The target was the antibiotic biosynthesis monooxygenase from Desulfovibrio.

Target sequence: MTSHVRVTAVLIALPGKSDAVKAAIETVVPHTRKEEGCIQYDPHRCTTDSNKFLFFEEWVSQDHLDAHLHQPHLLAFREKVSGLLAHAPEVLVWKPL

Starting nanobody (VHH), numbered sequentially rather than by an antibody scheme: QVQLQESGGGLVQPGGSLRLSCAASGSLSSNNAMGWYRQTPGNQRELVATISSGGRTNYADSLKGRFTISRENAENTVYLQMNSLKPEDTAIYYCKYIALRYLSVKGDYWGQGTQVTVSS

In silico complex, binder last:
């Protein structure tokens, strides 16, 4: 069995754009959760900075994550948020201790 | 940098076929996707089909069955076979290289586009 892939992604909205980022997230989440190999796909909003969002994700394998990155719903999401963010998202891949 | 060279567009009668090709060169990642989008005047580019370096395909629902995307990894070339063409398929077809960066379009590249015209 291949190791699960665990990902965090941090998005910071431009001033005045956080509701648009939230709406885009709400649209993409149900489609992503239906994908083969999606174990966890959970967005969060920071309690001390309403412009800051966190995805916590877990995928069965790298191949499943690669398939996710190429799905029409995610490609559309990428285009939608690219003009709404203060800078490029911070994306990290993790292993359990 | 990625460079894309598209070919295969042109004029064809309704019911005809065309095969588009797009060759990618430059600093390619081992894990990427390539595909085709199309654009009609006054409209946004729309997805036609994509194929990953691992061979996974996605198609726009309305085009499934008439168009087939394939990929030759040795030459980093993708093909779009378009069959049973209709006047509404007339558009500029753009090749796209997708770096598969999560939540970022950085490293994605567009081709210059090739015109497909379906007319009597």
């Amino acid at each position: 069995m291949t190791s699960h892939v665990r990902v965090t992604a941090v998005l910071i909205a431009l001033p005045g754009k956080s509701d648009a980022v939230k709406a885009a997230i709400e649209t993409v989440v149900p489609h992503t959760r239906k994908e083969e190999g999606c174990i966890q796909y959970d967005p969060h909003r920071c309690t001390t900075d309403s412009n800051k969002f966190l995805f916590f994700e877990e995928w069965v394998s790298q191949d499943h994550l690669d398939a996710h990155l190429h799905q029409p719903h995610l490609l559309a999401f990428r285009e939608k948020v690219s003009g709404l963010l203060a800078h490029a998202p911070e994306v990290l891949v993790w292993k359990p201790l | 940098q990625v460079q894309l060279q598209e070919s295969g567009g042109g004029l064809v009668q309704p019911g005809g076929s065309l095969r588009l090709s797009c060759a990618a060169s430059g600093s390619l990642s081992s894990n990427n996707a390539m595909g085709w989008y199309r654009q009609t005047p006054g409209n946004q580019r729309e997805l036609v089909a994509t194929i990953s370096s691992g061979g996974r395909t996605n198609y726009a629902d309305s085009l499934k069955g008439r168009f087939t995307i394939s990929r030759e990894n040795a030459e980093n070339t993708v093909y779009l076979q378009m069959n049973s063409l209709k006047p509404e398929d007339t558009a500029i077809y753009y090749c796209k290289y997708i770096a598969l960066r999560y939540l970022s379009v950085k490293g994605d590249y567009w081709g210059q586009g090739t015109q497909v015209t379906v007319s009597s």

All structures and binding outcomes described here were computed rather than measured.

The first candidate carried S104R in the binder's CDR3, where the backbone of S104 formed a hydrogen bond to target R78. With S104R, the predicted association with the target seemed to deteriorate. The variant could not be placed reliably, so its contacts were unknown, although repulsion between the new arginine and R78 was a plausible cause. The starting design remained the current lead.

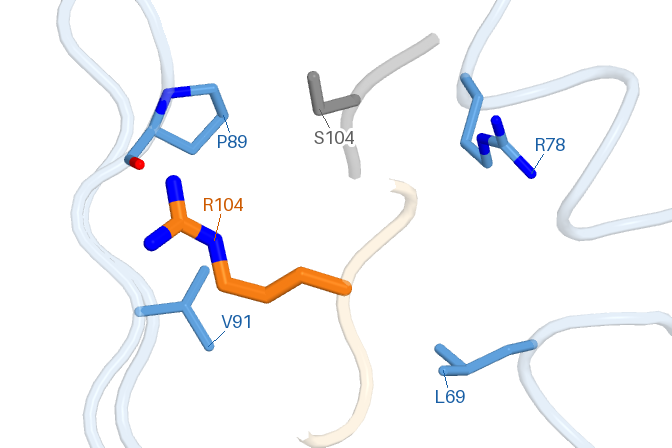
S104R laid onto the earlier design's pose, with the old side chain in gray, the new one in orange and target L69, R78, P89 and V91 in blue. Here and below, any dashes link polar atoms that lie close in one sampled model; only those that persist from model to model count as bonds in the text.

The mutation S52G removed a CDR2 side chain that only grazed target H70. When it was introduced, the prediction was tighter binding, and this candidate became the current lead. G52 still made little contact, but binder T50 gained a hydrogen bond to the H70 backbone and binder R56 settled against target D63, while binder Y102 lost target V7 and H68. Glycine may have let CDR2 fit more closely against the helical surface.

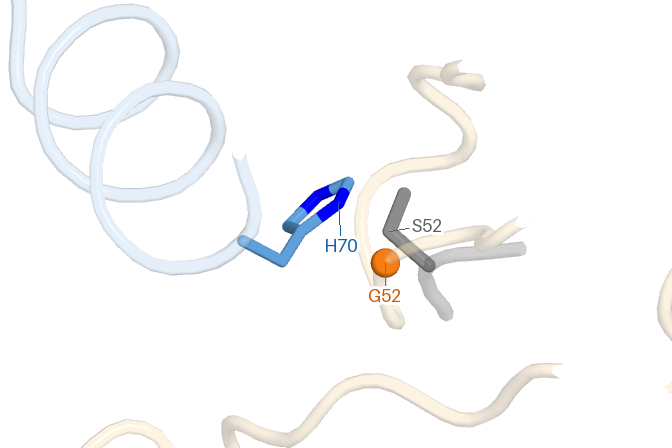
S52G beside target H70.

R56M replaced a CDR2 arginine that formed salt bridges with target E36 and D63 and lay against D63 and A67. Predicted affinity after R56M stood below that of the current lead. Methionine preserved the packing but lost the salt bridges, suggesting that nonpolar contact alone served this acidic patch poorly.

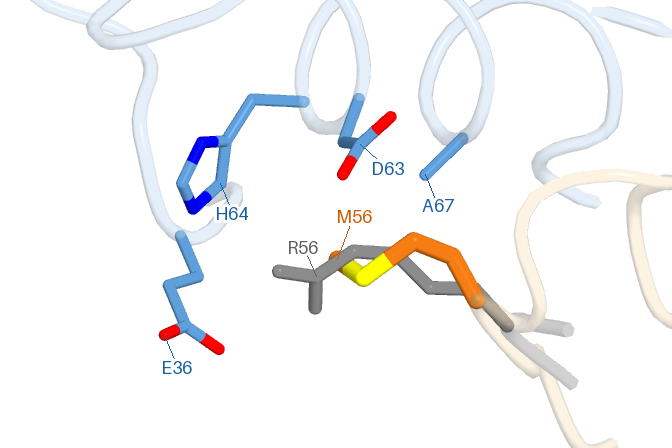
R56M with target E36, D63, H64 and A67.

In CDR3, Y102V shortened a tyrosine that contacted target A9, E57, L69 and V91, mostly strand residues, and hydrogen-bonded to E57. For this variant, computed affinity stayed about level with the current lead, and tyrosine was retained. V102 made no persistent contact. Binder L100 gained target D66, and binder L103 exchanged target L11 for L69 and V91, while binder T50 lost its packing against H70. The neighboring leucines may have compensated for the missing ring.

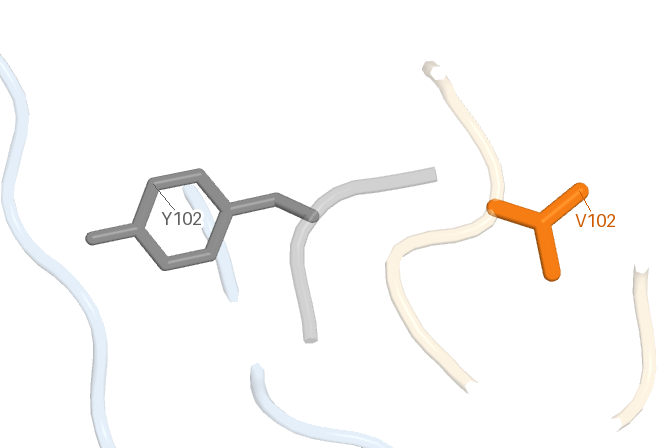
Y102V, with the old binder laid onto the new pose and no target residue near enough to draw.

N58F altered a CDR2 asparagine that hydrogen-bonded to target Q71 and to the side chain and backbone of H70, while resting against Q71 and P72. Modelled binding by this variant far surpassed that of the current lead, and N58F was carried forward alongside S52G. Phenylalanine gave up the hydrogen bonds but spread across target A67, H70, Q71 and P72. Burying a broad nonpolar ring probably offered more here than polar bonds for which water could compete.

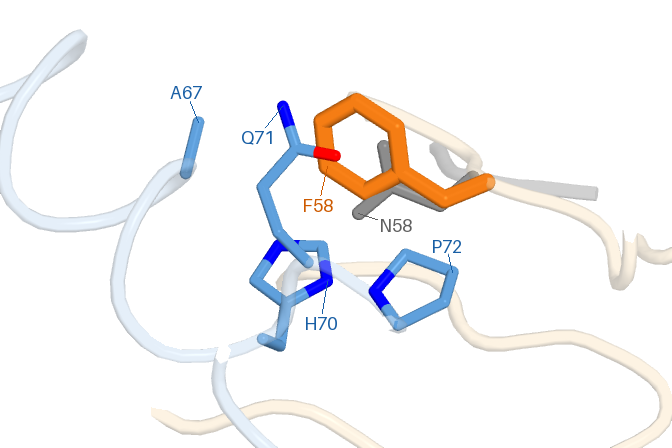
N58F with target A67, H70, Q71 and P72.

A33L enlarged a CDR1 alanine whose methyl group lay against target H70. The predicted outcome was a large loss of affinity. Leucine reached target L75 as well as H70, and binder Y102 gained contacts with target H68 and L74. However, the hydrogen bonds from binder N31 to D66 and from binder T50 to H70 disappeared. The added bulk appeared to disturb the fit around H70.

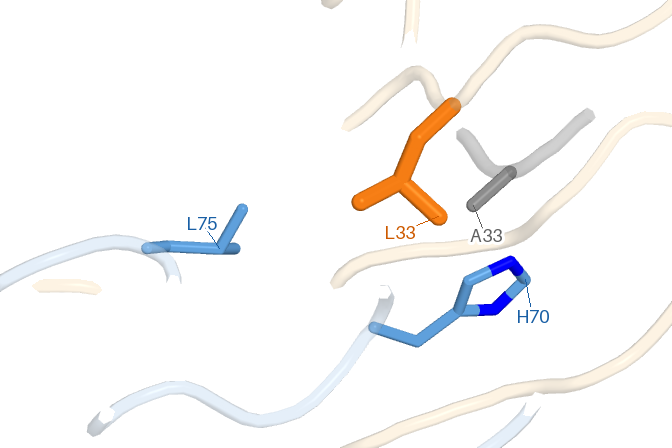
A33L beside target H70 and L75.

A33V placed a smaller branched residue at the same point of contact with target H70. With A33V, the modelled association seemed to deteriorate sharply relative to the current lead. Valine still touched H70, but binder T50 lost its bond to the H70 backbone, R56 its salt bridge to target E36, and F58 its contact with target A67. Together, the two substitutions suggested that there was little room for more than alanine.

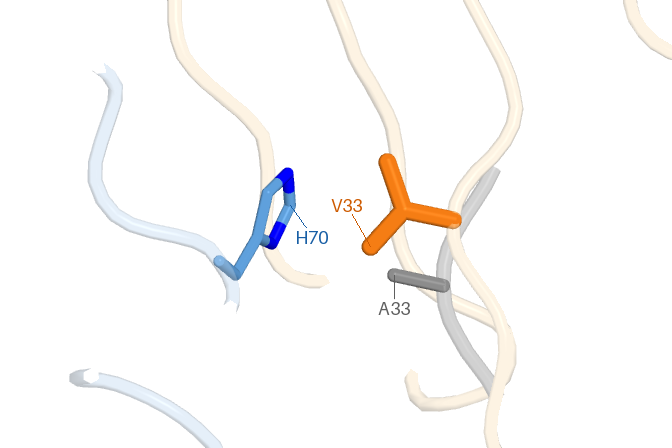
A33V beside target H70.

R56N returned to the CDR2 arginine, which in the current lead paired with target E36 and D63 and leaned on A67. On introducing this mutation, looser binding was predicted. Asparagine kept only the A67 contact. Although polar, it was probably too short to reach the acidic groups and so, like methionine, offered nothing in place of the salt bridges.

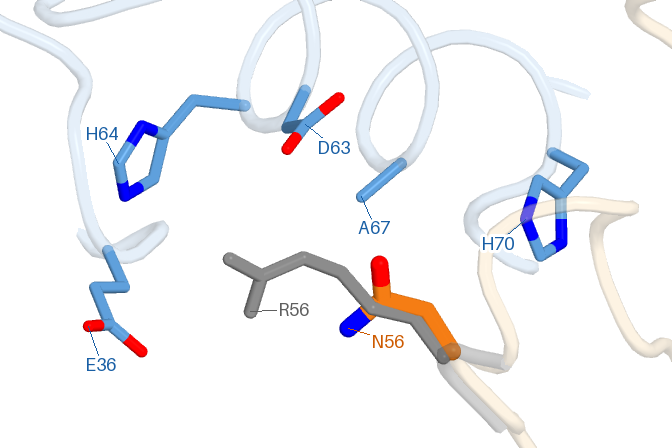
R56N with target E36, D63, H64, A67 and H70.

V105G removed a CDR3 side chain that made only glancing contact with target R78 and E79. Computed affinity after V105G stood above that of the current lead, and the mutation joined S52G/N58F. G105 merely brushed R78, while binder L100 gained contact with target D66 and binder K96 lost its salt bridge to E79. These changes did not clearly explain the gain, though glycine may have allowed the loop a more favorable conformation.

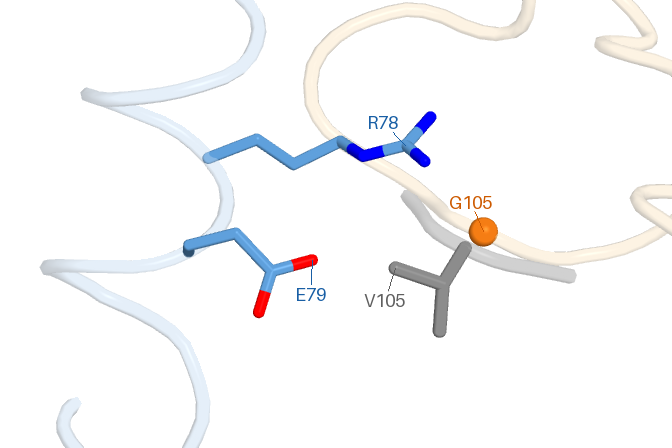
V105G beside target R78 and E79.

N32Y introduced an aromatic ring at a CDR1 position that had no persistent contact with the target. For this variant, predicted affinity stayed roughly level with the current lead, and the mutation was not adopted. Tyrosine likewise found no stable partner, which probably accounted for the tolerance. Binder L100 lost its contact with target D66 at no evident cost.

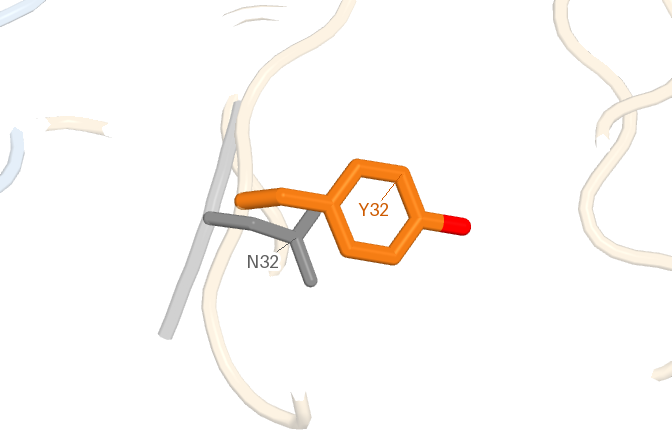
N32Y, with no target residue near enough to draw.

I98V trimmed a CDR3 isoleucine that lightly touched target L75 and R78. Modelled binding by this variant trailed far behind that of the current lead. Valine made the same marginal contacts. Elsewhere, binder Y102 lost target A9 and its hydrogen bond to E57, binder L103 gained target V91, and binder K96 no longer lay near the like charge of R78. Because Y102V had been tolerated, these shifts explained the loss poorly; I98 may instead have supported the shape of CDR3.

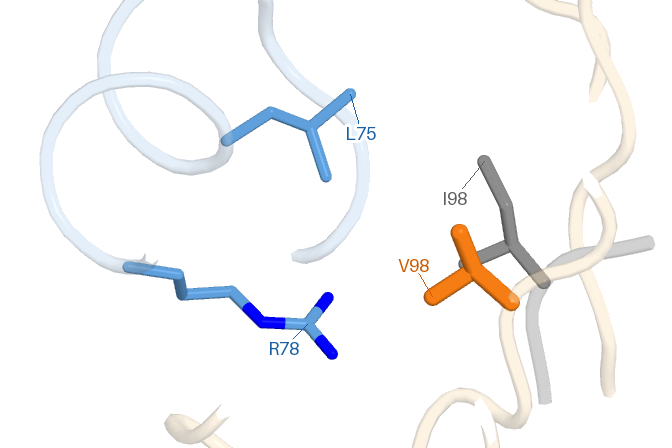
I98V beside target L75 and R78.

R56Y put an aromatic residue in place of the CDR2 arginine that bridged to target E36 and D63 and contacted A67. The predicted outcome was essentially no change in affinity, and the current lead kept arginine. Tyrosine hydrogen-bonded to target E36 and H64 and lay against E36 and A67. Read alongside methionine and asparagine, this suggested that the position needed a polar group with enough reach to bond to this patch, though not necessarily a positive charge.

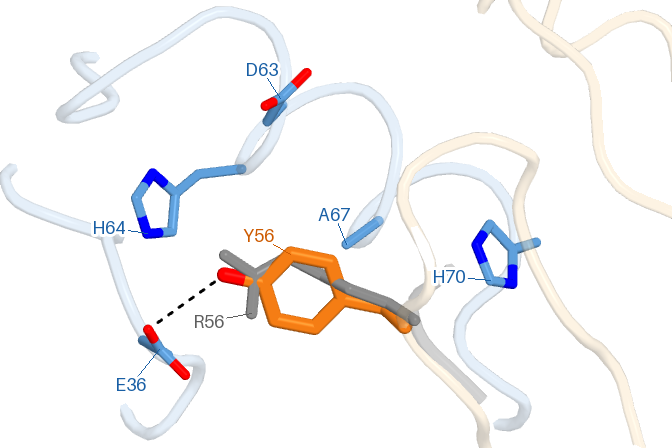
R56Y with target E36, D63, H64, A67 and H70.

L103Y changed a CDR3 leucine that sat in a largely hydrophobic patch formed by target L11, L74, F77, R78 and P89. With L103Y, the predicted association seemed to hold, and the current lead was unchanged. Tyrosine contacted only target A88 and P89. The backbone hydrogen bond to R78 passed from binder S104 to A99, binder K96 regained its salt bridge to target E79, and binder R56 again lay against target D63. These adjustments may have offset the lost hydrophobic contacts.

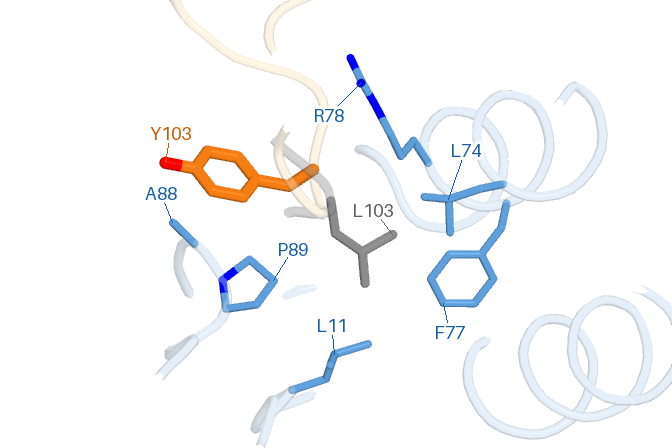
L103Y with target L11, L74, F77, R78, A88 and P89.

L103M substituted an unbranched side chain for the same leucine, nestled among target L11, L74, F77, R78 and P89. When it was introduced, the prediction was looser binding than for the current lead. Methionine retained L11, F77 and P89 and reached target F55, but lost L74 and R78. Its greater flexibility may have carried a cost, and it brought none of the compensating contacts seen elsewhere with tyrosine.

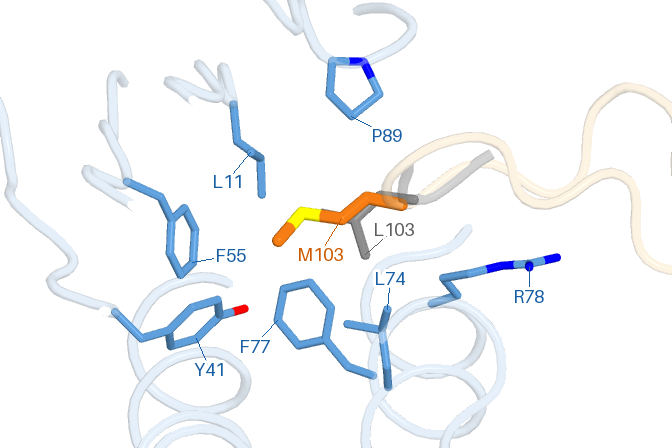
L103M with target L11, Y41, F55, L74, F77, R78 and P89.

L100F enlarged a CDR3 leucine that rested on the target's helical residues D66, L69 and H70. Predicted affinity after L100F stood far below that of the current lead. Phenylalanine touched the same residues, and the only contact lost was between binder L103 and target R78. This hardly explained so large an effect, although a rigid ring may have fitted poorly in a space suited to leucine.

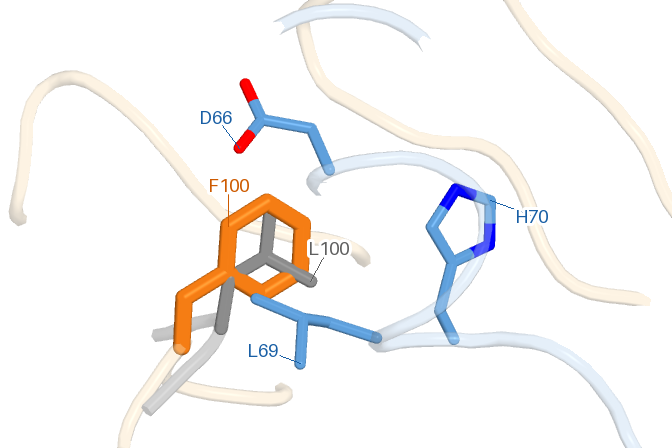
L100F with target D66, L69 and H70.

L100Y placed a hydroxyl-bearing ring where that leucine met target D66, L69 and H70. For this variant, computed affinity fell steeply relative to the current lead. Tyrosine kept the same partners without adding a hydrogen bond, and binder L103 again lost target R78. The agreement with phenylalanine pointed to the size or shape of the ring, rather than the hydroxyl, as the likely problem.

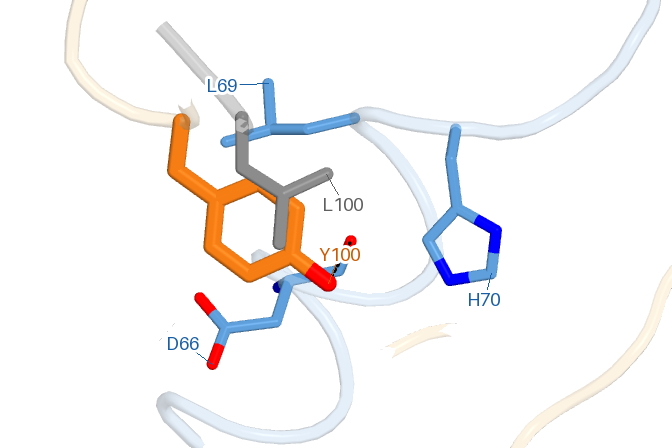
L100Y with target D66, L69 and H70.

The best design overall carried S52G/N58F/V105G. It was predicted to bind far better than the starting nanobody, and its interface was modelled with confidence.

Final sequence: QVQLQESGGGLVQPGGSLRLSCAASGSLSSNNAMGWYRQTPGNQRELVATIGSGGRTFYADSLKGRFTISRENAENTVYLQMNSLKPEDTAIYYCKYIALRYLSGKGDYWGQGTQVTVSS

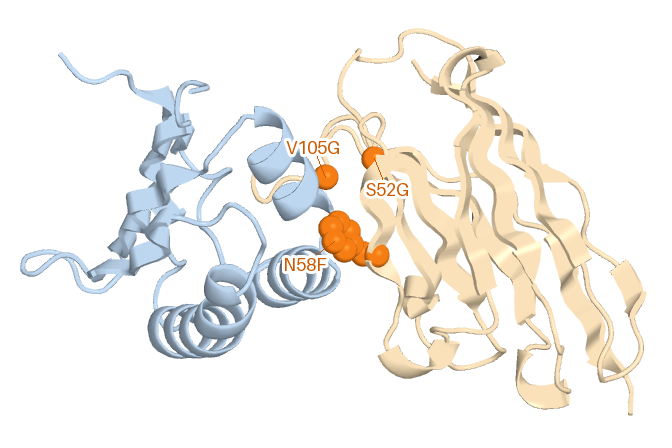
The whole final complex, with the target in pale blue, the binder in pale orange and the side chains that differ from the start as orange spheres.

Taken together, the predictions favored a binder that fitted closely around target H70, with an aromatic ring at binder position 58 covering target A67 and H70 to P72, alanine at 33, leucine at 100, and T50 supplying hydrogen bonds. Position 56 was best served by a long side chain able to bond to target E36, either arginine or tyrosine. Leucine at 103 suited the hydrophobic patch around target F77, although tyrosine was tolerated through different contacts. Glycine was favored at 52 and 105, and isoleucine over valine at 98, even though all three positions made little direct contact, while Y102V and N32Y made little difference. The predictions weighed most heavily against added bulk at 33, aromatic rings at 100 and valine at 98, and also against methionine or asparagine at 56, methionine at 103 and arginine at 104.